# Side-chain swaps in a minibinder for a plant peptidyl-prolyl isomerase

The target was a peptidyl-prolyl cis-trans isomerase from Mesangiospermae.

Target sequence: MSSRDQVKASHILIKHQGSRRKASWKDPEGKVIMTTTREAAAEQLKSIREDILSGKANFEDVATRVSDCSSAKRGGDLGPFGRGQMQKPFEEATYALKVGDISEIVDTDSGVHIIKRTA

Starting binder sequence: SLREVLFEVLREASDPVGDRSVRKAARYMERLIRAGRLSLEEIIREVFRKYNDAYALDEETVRAFKRELERALREAAQ

This is the structural model for those sequences.
């Protein structure tokens, strides 16, 4: 796996009752996560995506407030990664993006994501 | 086995990291545990630095992970 094949991305993750770990830094007991359907999580994230694309909200600011991933502390930044490191749907969506673009809703075992490719 | 326990604990704590990467981290963690040179907290910080350095660790995250790992290790010893 070559460093030349790496990408950089940020993401916003919303967990739901189907997520492989039903807890997060902002919901340590999973009280909200365990009552959130996948569909509700996806609807919330679609609304967030629309706000970001229209300029009403900033990706990194929303990530800090909303994301169930610990990368929320860095505005959603995951840093560089190569193929074989992330869950396959996440990897495939990231590599398909042009730098600067934000993905559609991506579904993984972790939950639902939007991904912003940064390099 | 110890490695399987480590894999499961690490996988549940690692989003959006894939299973292959979690398995590498579990192998490394097992090696550090068996060497017996570091405390469990030091091992956790070192593994995350090497395989999950995109995340900043805080005291709450380390403490929660340590607690879960200690539980898993006790159960595996029975």
């Amino acid at each position: 796996m070559s460093s030349r094949d790496q990408v950089k991305a940020s993401h916003i993750l919303i967990k739901h009752q189907g997520s492989r770990r039903k807890a997060s830094w902002k919901d340590p007991e999973g009280k909200v996560i365990m009552t959130t359907t996948r569909e509700a999580a996806a609807e919330q994230l679609k609304s967030i995506r629309e706000d970001i694309l229209s300029g009403k909200a900033n990706f990194e600011d929303v990530a800090t407030r909303v994301s169930d991933c610990s990368s929320a502390k860095r505005g959603g930044d995951l840093g560089p990664f190569g193929r074989g490191q992330m869950q396959k749907p996440f990897e495939e969506a990231t590599y398909a993006l042009k730098v600067g673009d934000i993905s559609e809703i991506v579904d993984t075992d972790s939950g639902v994501h939007i991904i912003k490719r940064t390099a | 086995s110890l490695r399987e326990v480590l894999f499961e604990v690490l996988r549940e704590a690692s989003d959006p990291v894939g299973d292959r990467s979690v398995r590498k981290a579990a192998r490394y963690m097992e090696r550090l545990i068996r060497a017996g040179r570091l405390s469990l907290e030091e091992i956790i910080r070192e593994v995350f630095r090497k395989y999950n350095d995109a995340y900043a660790l805080d005291e709450e995250t380390v403490r929660a992970f340590k607690r879960e790992l200690e539980r898993a290790l006790r159960e595996a010893a029975q």

All structures and effects described here were predicted by a structural model and, though plausible, have not been checked by experiment.

1. The first variant combined E12L and S21E and was predicted to bind about as tightly as the starting design. In the binder's first helix, L12 kept the contact with target R21 and also reached A23. In its second helix, E21 still lay against target Q85 but lacked the serine's hydrogen bond to that residue's backbone, while binder D19 gained a salt bridge to target R20. Gains and losses may have offset each other, and the start remained the working design.

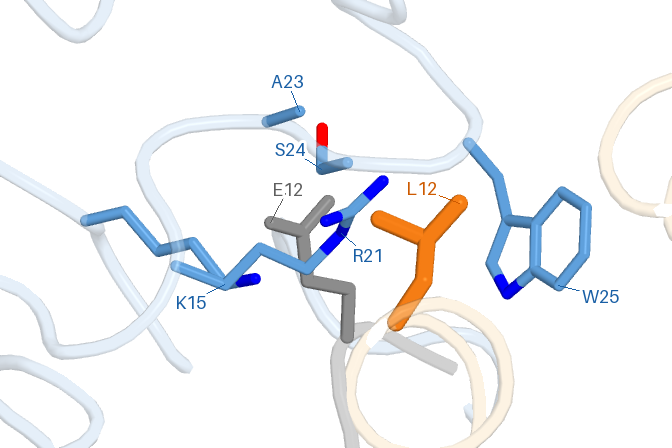
The E12L swap near target R21, A23 and W25, with the old binder laid onto the new pose, the old side chain gray, the new one orange and target residues blue. Only one of the repeated predictions is pictured each time, with dashes for its possible hydrogen bonds; a bond that most other predictions lack is treated as absent in the text.

2. Pairing S21E with E68D left predicted binding essentially unchanged. Binder E21 again rested against target Q85 without the serine's hydrogen bond, and the salt bridge from binder D19 to target R20 reappeared. Position 68, in the binder's fourth helix, made no lasting contact with either acidic side chain. Neither swap was kept.

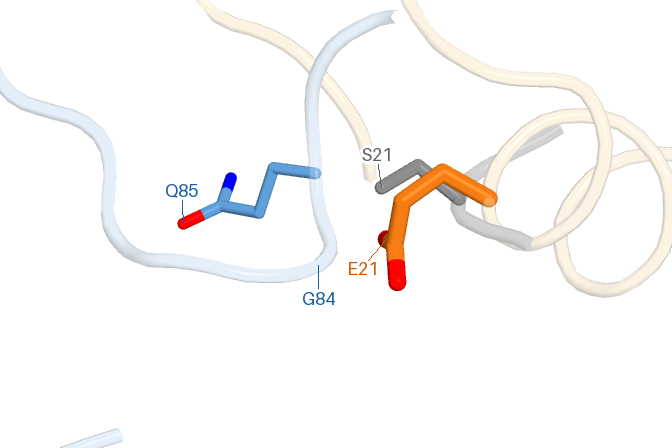
The S21E swap beside target G84 and Q85.

3. With E12L and S14A, the binder was expected to hold the target about as well as before. Leucine met target R21 much as glutamate had. In the loop after the first helix, binder S14 had made a backbone hydrogen bond with target R20, which alanine only grazed, and binder Y55 lost its contact with target R74. These losses appeared tolerable, but the working design stayed as it was.

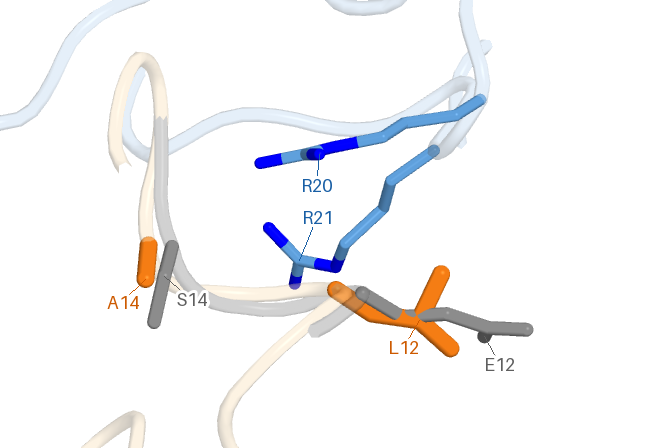
The E12L and S14A swaps with target R20 and R21.

4. A variant carrying S21E and D53M was predicted to bind far more tightly. Binder E21 stayed against target Q85, while loop position 53 had no steady target contact as either aspartate or methionine. Elsewhere, binder V17 settled against target M86, binder D19 formed its salt bridge to target R20, and binder N52 gained a hydrogen bond to target Q85. Because the earlier S21E variants had been neutral, M53 may have helped indirectly, perhaps by repositioning its neighbor N52, but it was never tested alone. Both swaps entered the working design.

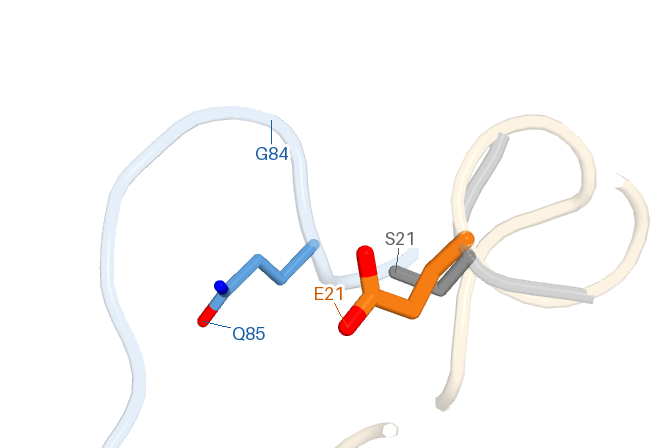
Binder position 21 in the S21E swap, shown with target G84 and Q85.

5. Together, S14E and V17L were predicted to weaken binding greatly. Binder E14 lost the backbone hydrogen bond with target R20. Binder L17 kept its own bond to that arginine but gave up the valine's contact with target M86, suggesting that the longer side chain fitted less well. Binder Y55 also left target C69 and gained a backbone hydrogen bond with target R74. The pair was discarded.

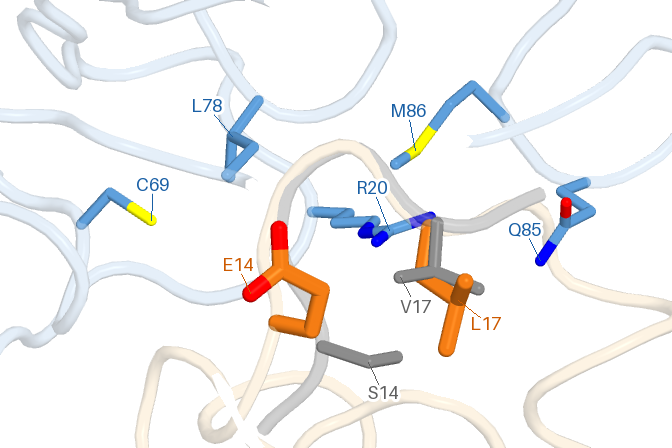
The V17L and S14E swaps among target R20, C69, L78, Q85 and M86.

6. The swaps D15T and E21A gave a variant predicted to bind more weakly. Binder D15 had formed a salt bridge with target K15 and a hydrogen bond with target S110. Threonine preserved the packing against target L13 and S110 but neither polar interaction. Binder A21 still touched target Q85, although binder V17 slipped off target M86. Losing the charge pair was a plausible cause, and neither swap was carried forward.

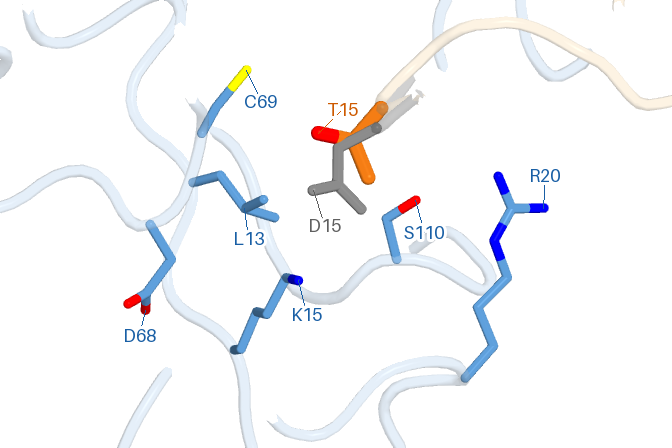
The D15T swap with target L13, K15, R20 and S110.

7. Introducing P16Y and R20W into the binder was predicted to weaken binding sharply. Proline had nestled among target H11, L78, M86 and F90. Tyrosine kept the backbone hydrogen bond to target Q87 but lost H11 and F90, and neighboring binder V17 lost its hold on target R20 and M86, as though the large ring had displaced the loop. Binder W20 made no steady contact where arginine had brushed target G84. New contacts from binder D15 and E21 did not appear to compensate, and the variant was dropped.

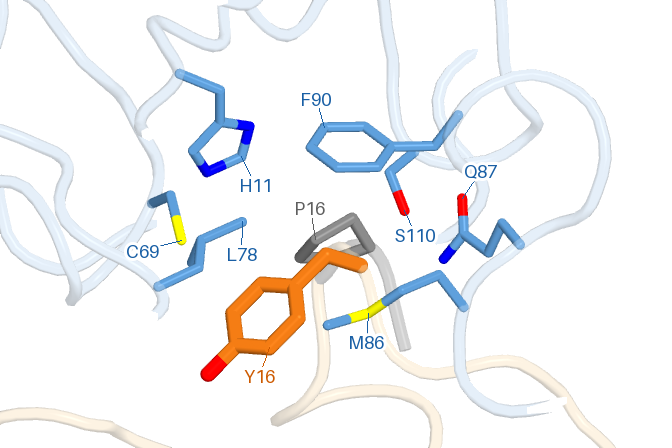
The P16Y swap amid target H11, L78, M86, Q87 and F90.

8. The single swap A56M was predicted to strengthen binding. This binder loop position only skimmed target S70, both before and after. Binder N52 gained a hydrogen bond to the backbone of target P80, while binder S14 and V17 lost their backbone hydrogen bonds with target R20. The methionine's own contacts did not explain the gain, which may have come from a change in how its loop sat. A56M joined the working design.

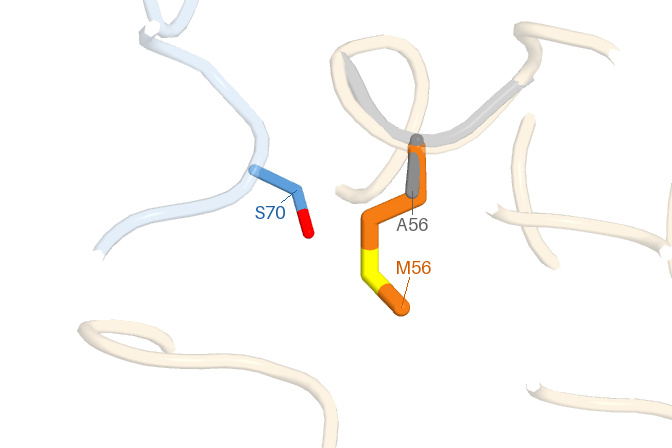
The A56M swap next to target S70.

9. When N52M was combined with D58Q, the binder was predicted to bind more weakly. Binder N52 had hydrogen-bonded to target Q85 and the backbone of P80, and methionine exchanged those bonds for nonpolar contacts with target L78, F81 and M86. Binder Q58 lay against target K73 but, being neutral, could not keep the aspartate's salt bridge. Binder E21 gained a hydrogen bond to target Q85, and binder V17 lost target M86. The added packing apparently did not repay the lost polar interactions, so the working design was retained.

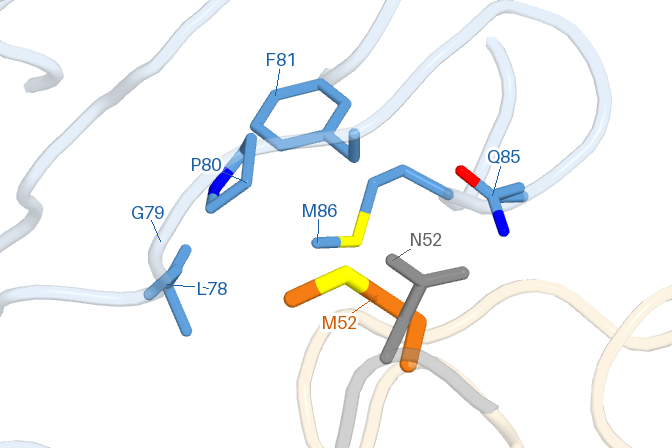
The N52M swap with target L78, P80, F81, Q85 and M86.

10. Weaker binding was predicted for E12G with D15K. Binder position 12 made only marginal contact with target R21 in either form. At binder position 15, lysine removed the salt bridges to target K15 and R20 and the hydrogen bond to S110, and put a positive charge close to target K15. That reversal probably hurt, although glycine could also have destabilized the first helix. Despite a new salt bridge from binder E68 to target R21, the variant was set aside.

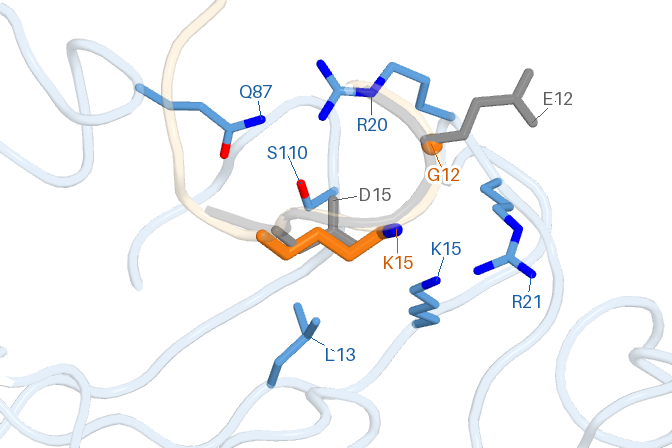
The D15K and E12G swaps near target K15, R20, R21 and S110.

11. On its own, E68D made no appreciable difference to predicted binding. The aspartate formed a salt bridge with target R21, where the glutamate had lacked a steady partner. Surface charge pairs often contribute little because both groups are already well served by water, which may have been the case here. The swap was not adopted.

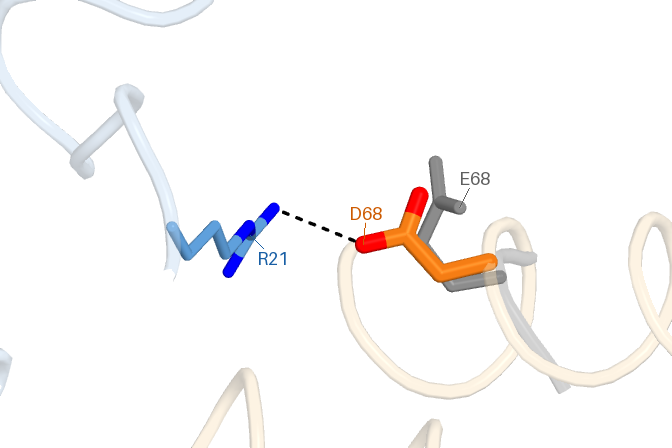
The E68D swap and target R21.

12. The variant with D15Q and N52W was predicted to bind much more weakly. Binder Q15 kept the packing against target L13 and S110, and even the hydrogen bond to S110, but lost the salt bridges to target K15 and R20. Binder W52 lay across target P80, F81 and Q85 without the asparagine's hydrogen bonds. Either loss could have outweighed the new contacts of binder A54 with target R74 and binder E60 with target K73. Both swaps were rejected.

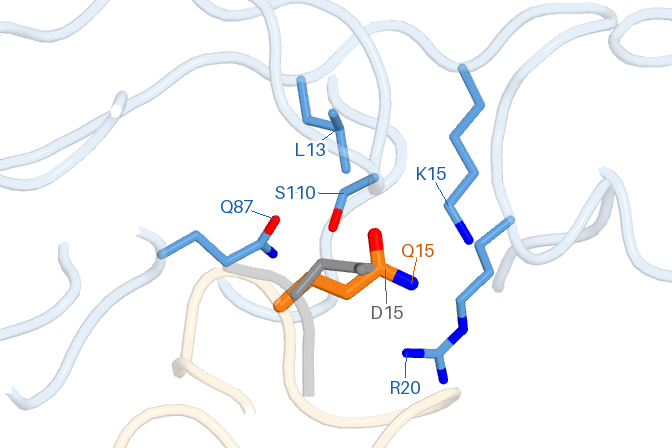
The D15Q swap beside target L13, K15, R20 and S110.

13. Combining D15L with E21S was predicted to weaken binding by a wide margin. Leucine fitted against target L13, K15 and S110, but offered only hydrocarbon where aspartate had supplied salt bridges and a hydrogen bond. The serine restored at binder position 21 bonded to the backbones of target G84 and Q85. The contacts thus pointed to the missing carboxylate, although a cost from reversing S21E could not be excluded. The working design kept D15 and E21.

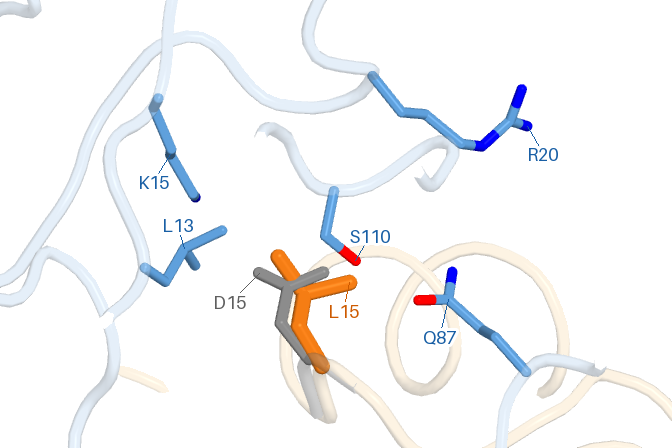
The D15L swap among target L13, K15, R20, Q87 and S110.

14. After the swaps E12H and A54G, predicted binding stayed about level. Binder H12 made fuller contact with target R21 than glutamate had, and binder position 54 remained at the fringe of target R74 with or without its methyl group. Neither change seemed to matter much, and neither was kept.

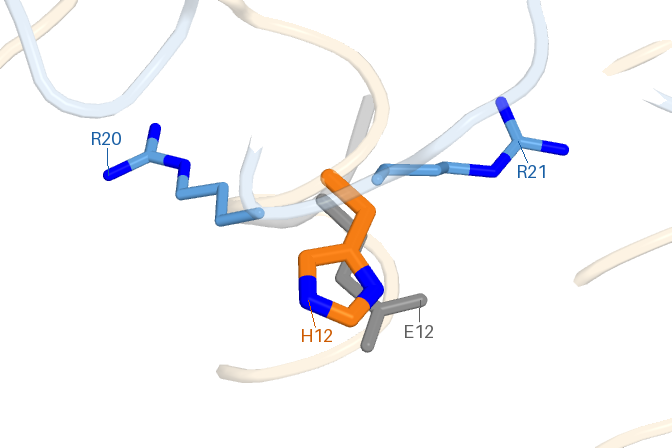
The E12H swap alongside target R20 and R21.

15. A binder bearing N52G and A54Y was predicted to bind more weakly. With no side chain, binder G52 lost the hydrogen bonds to target P80 and Q85 and scarcely reached Q85 and M86. Binder Y54, for all its size, engaged target R74 no more than alanine had. Loss of the asparagine's amide was the likelier explanation, even though binder E21 picked up a hydrogen bond to target Q85. The working design was unchanged.

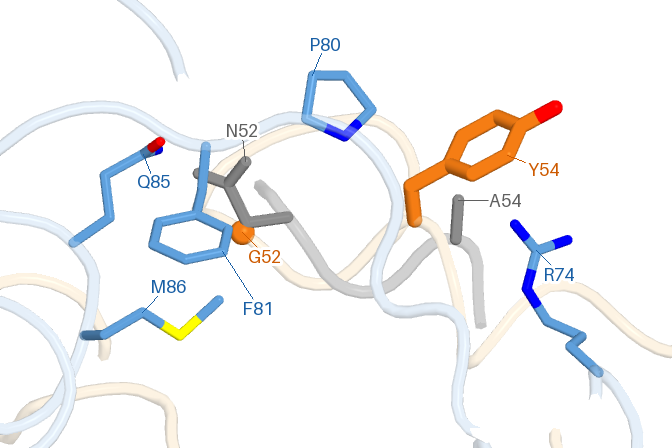
The N52G and A54Y swaps with target R74, P80, Q85 and M86.

16. The pair E12L and P16A was predicted to strengthen binding. Where binder E12 had hardly met target R21, leucine lay against both R20 and R21 and made a backbone hydrogen bond with R21. Binder A16 kept target L78 and the backbone hydrogen bond to Q87, but gave up the proline's contacts with H11, M86 and F90. Binder D15 shifted from target S110 toward C69. Closer packing at position 12 or a more pliable loop may have helped, but E12L had appeared in neutral variants earlier and P16A was not tested alone, so neither could take the credit. Both were carried into the working design.

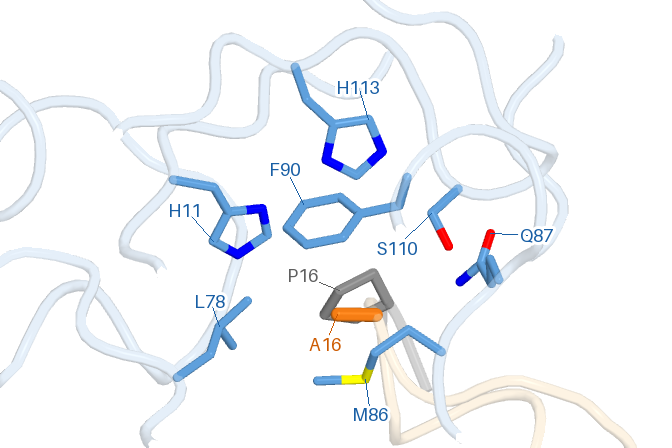
The P16A swap surrounded by target H11, L78, M86, Q87 and F90.

17. With Y55F and D58S in place, binding was predicted to weaken. Binder F55 reproduced the tyrosine's contacts with target C69, S71, R74 and L78, whereas binder S58 lost the salt bridge and nearly all contact with target K73. Binder R11 gained a salt bridge to target D109, and binder A16 moved from target L78 to F90. As in variant 9, the lost charge at position 58 was a reasonable suspect, though the tyrosine hydroxyl may also have mattered. The swaps were not retained.

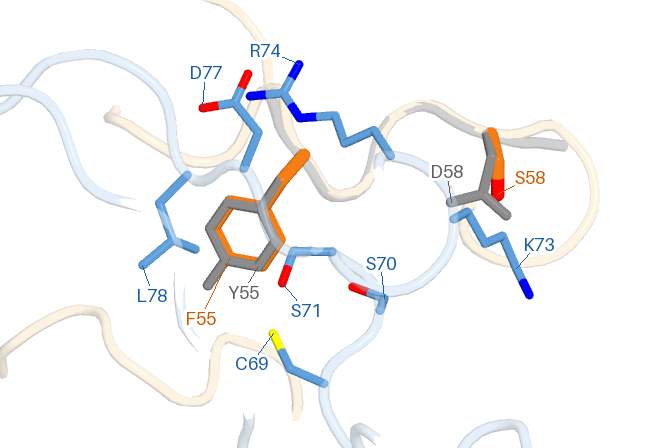
The Y55F and D58S swaps near target C69, S71, K73, R74 and L78.

18. The binder swaps R20Q and N52M yielded a variant predicted to bind more weakly. Binder position 20 stayed in glancing contact with target G84. Binder M52 lost the hydrogen bonds to target P80 and Q85 and this time found no nonpolar packing in return, while binder V17 again parted from target M86. The result fitted a preference for asparagine at position 52, and the variant was not kept.

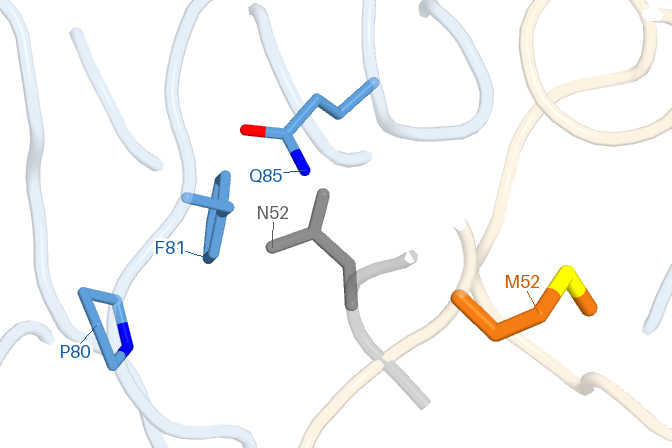
The N52M swap beside target P80, F81 and Q85.

The best design overall was variant 16, which carried E12L, P16A, S21E, D53M and A56M and was predicted to bind far more tightly than the start.

Final binder sequence: SLREVLFEVLRLASDAVGDREVRKAARYMERLIRAGRLSLEEIIREVFRKYNMAYMLDEETVRAFKRELERALREAAQ

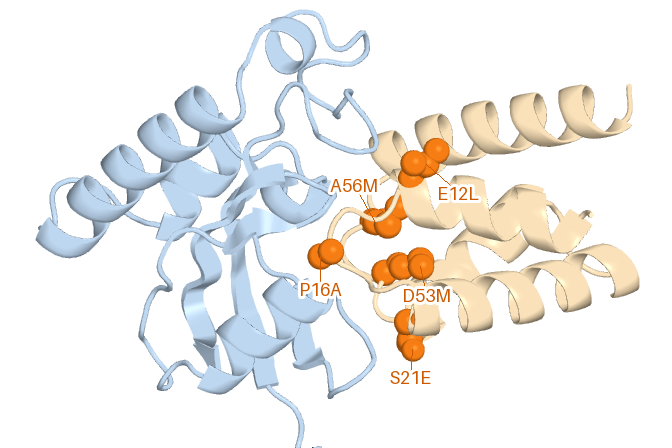
The whole final complex, with the target pale blue, the binder pale orange and the side chains that differ from the start shown as orange spheres.

For this target, the predictions favored an interface carried mainly by two binder loops. In the first, they favored aspartate at position 15, facing target K15 and, in some models, R20. Every variant with a neutral or positive residue there was predicted to bind more weakly, although each carried a second swap. Position 16 suited a compact residue, alanine or proline, and position 17 a valine against target M86. Small side chains probably let this loop lie close enough for the backbones of binder residues 16 and 18 to bond with those of target Q87 and Q85.

In the second loop, the predictions favored asparagine at 52 for hydrogen bonds to target P80 and Q85, and aspartate at 58 opposite target K73, again on the evidence of paired swaps. The aromatic ring at binder position 55 covered target C69, S71, R74 and L78. Methionine at 56, and at 53 in company with binder E21, was favored despite little or no direct contact. Outside the loops, binder position 12 tolerated several side chains, with leucine favored alongside A16.

The changes to avoid, by these predictions, were removing the binder's negative charges at 15 and 58, adding bulk at 16 or at 14 and 17 together, and trading the hydrogen bonds of N52 for a nonpolar side chain or for none.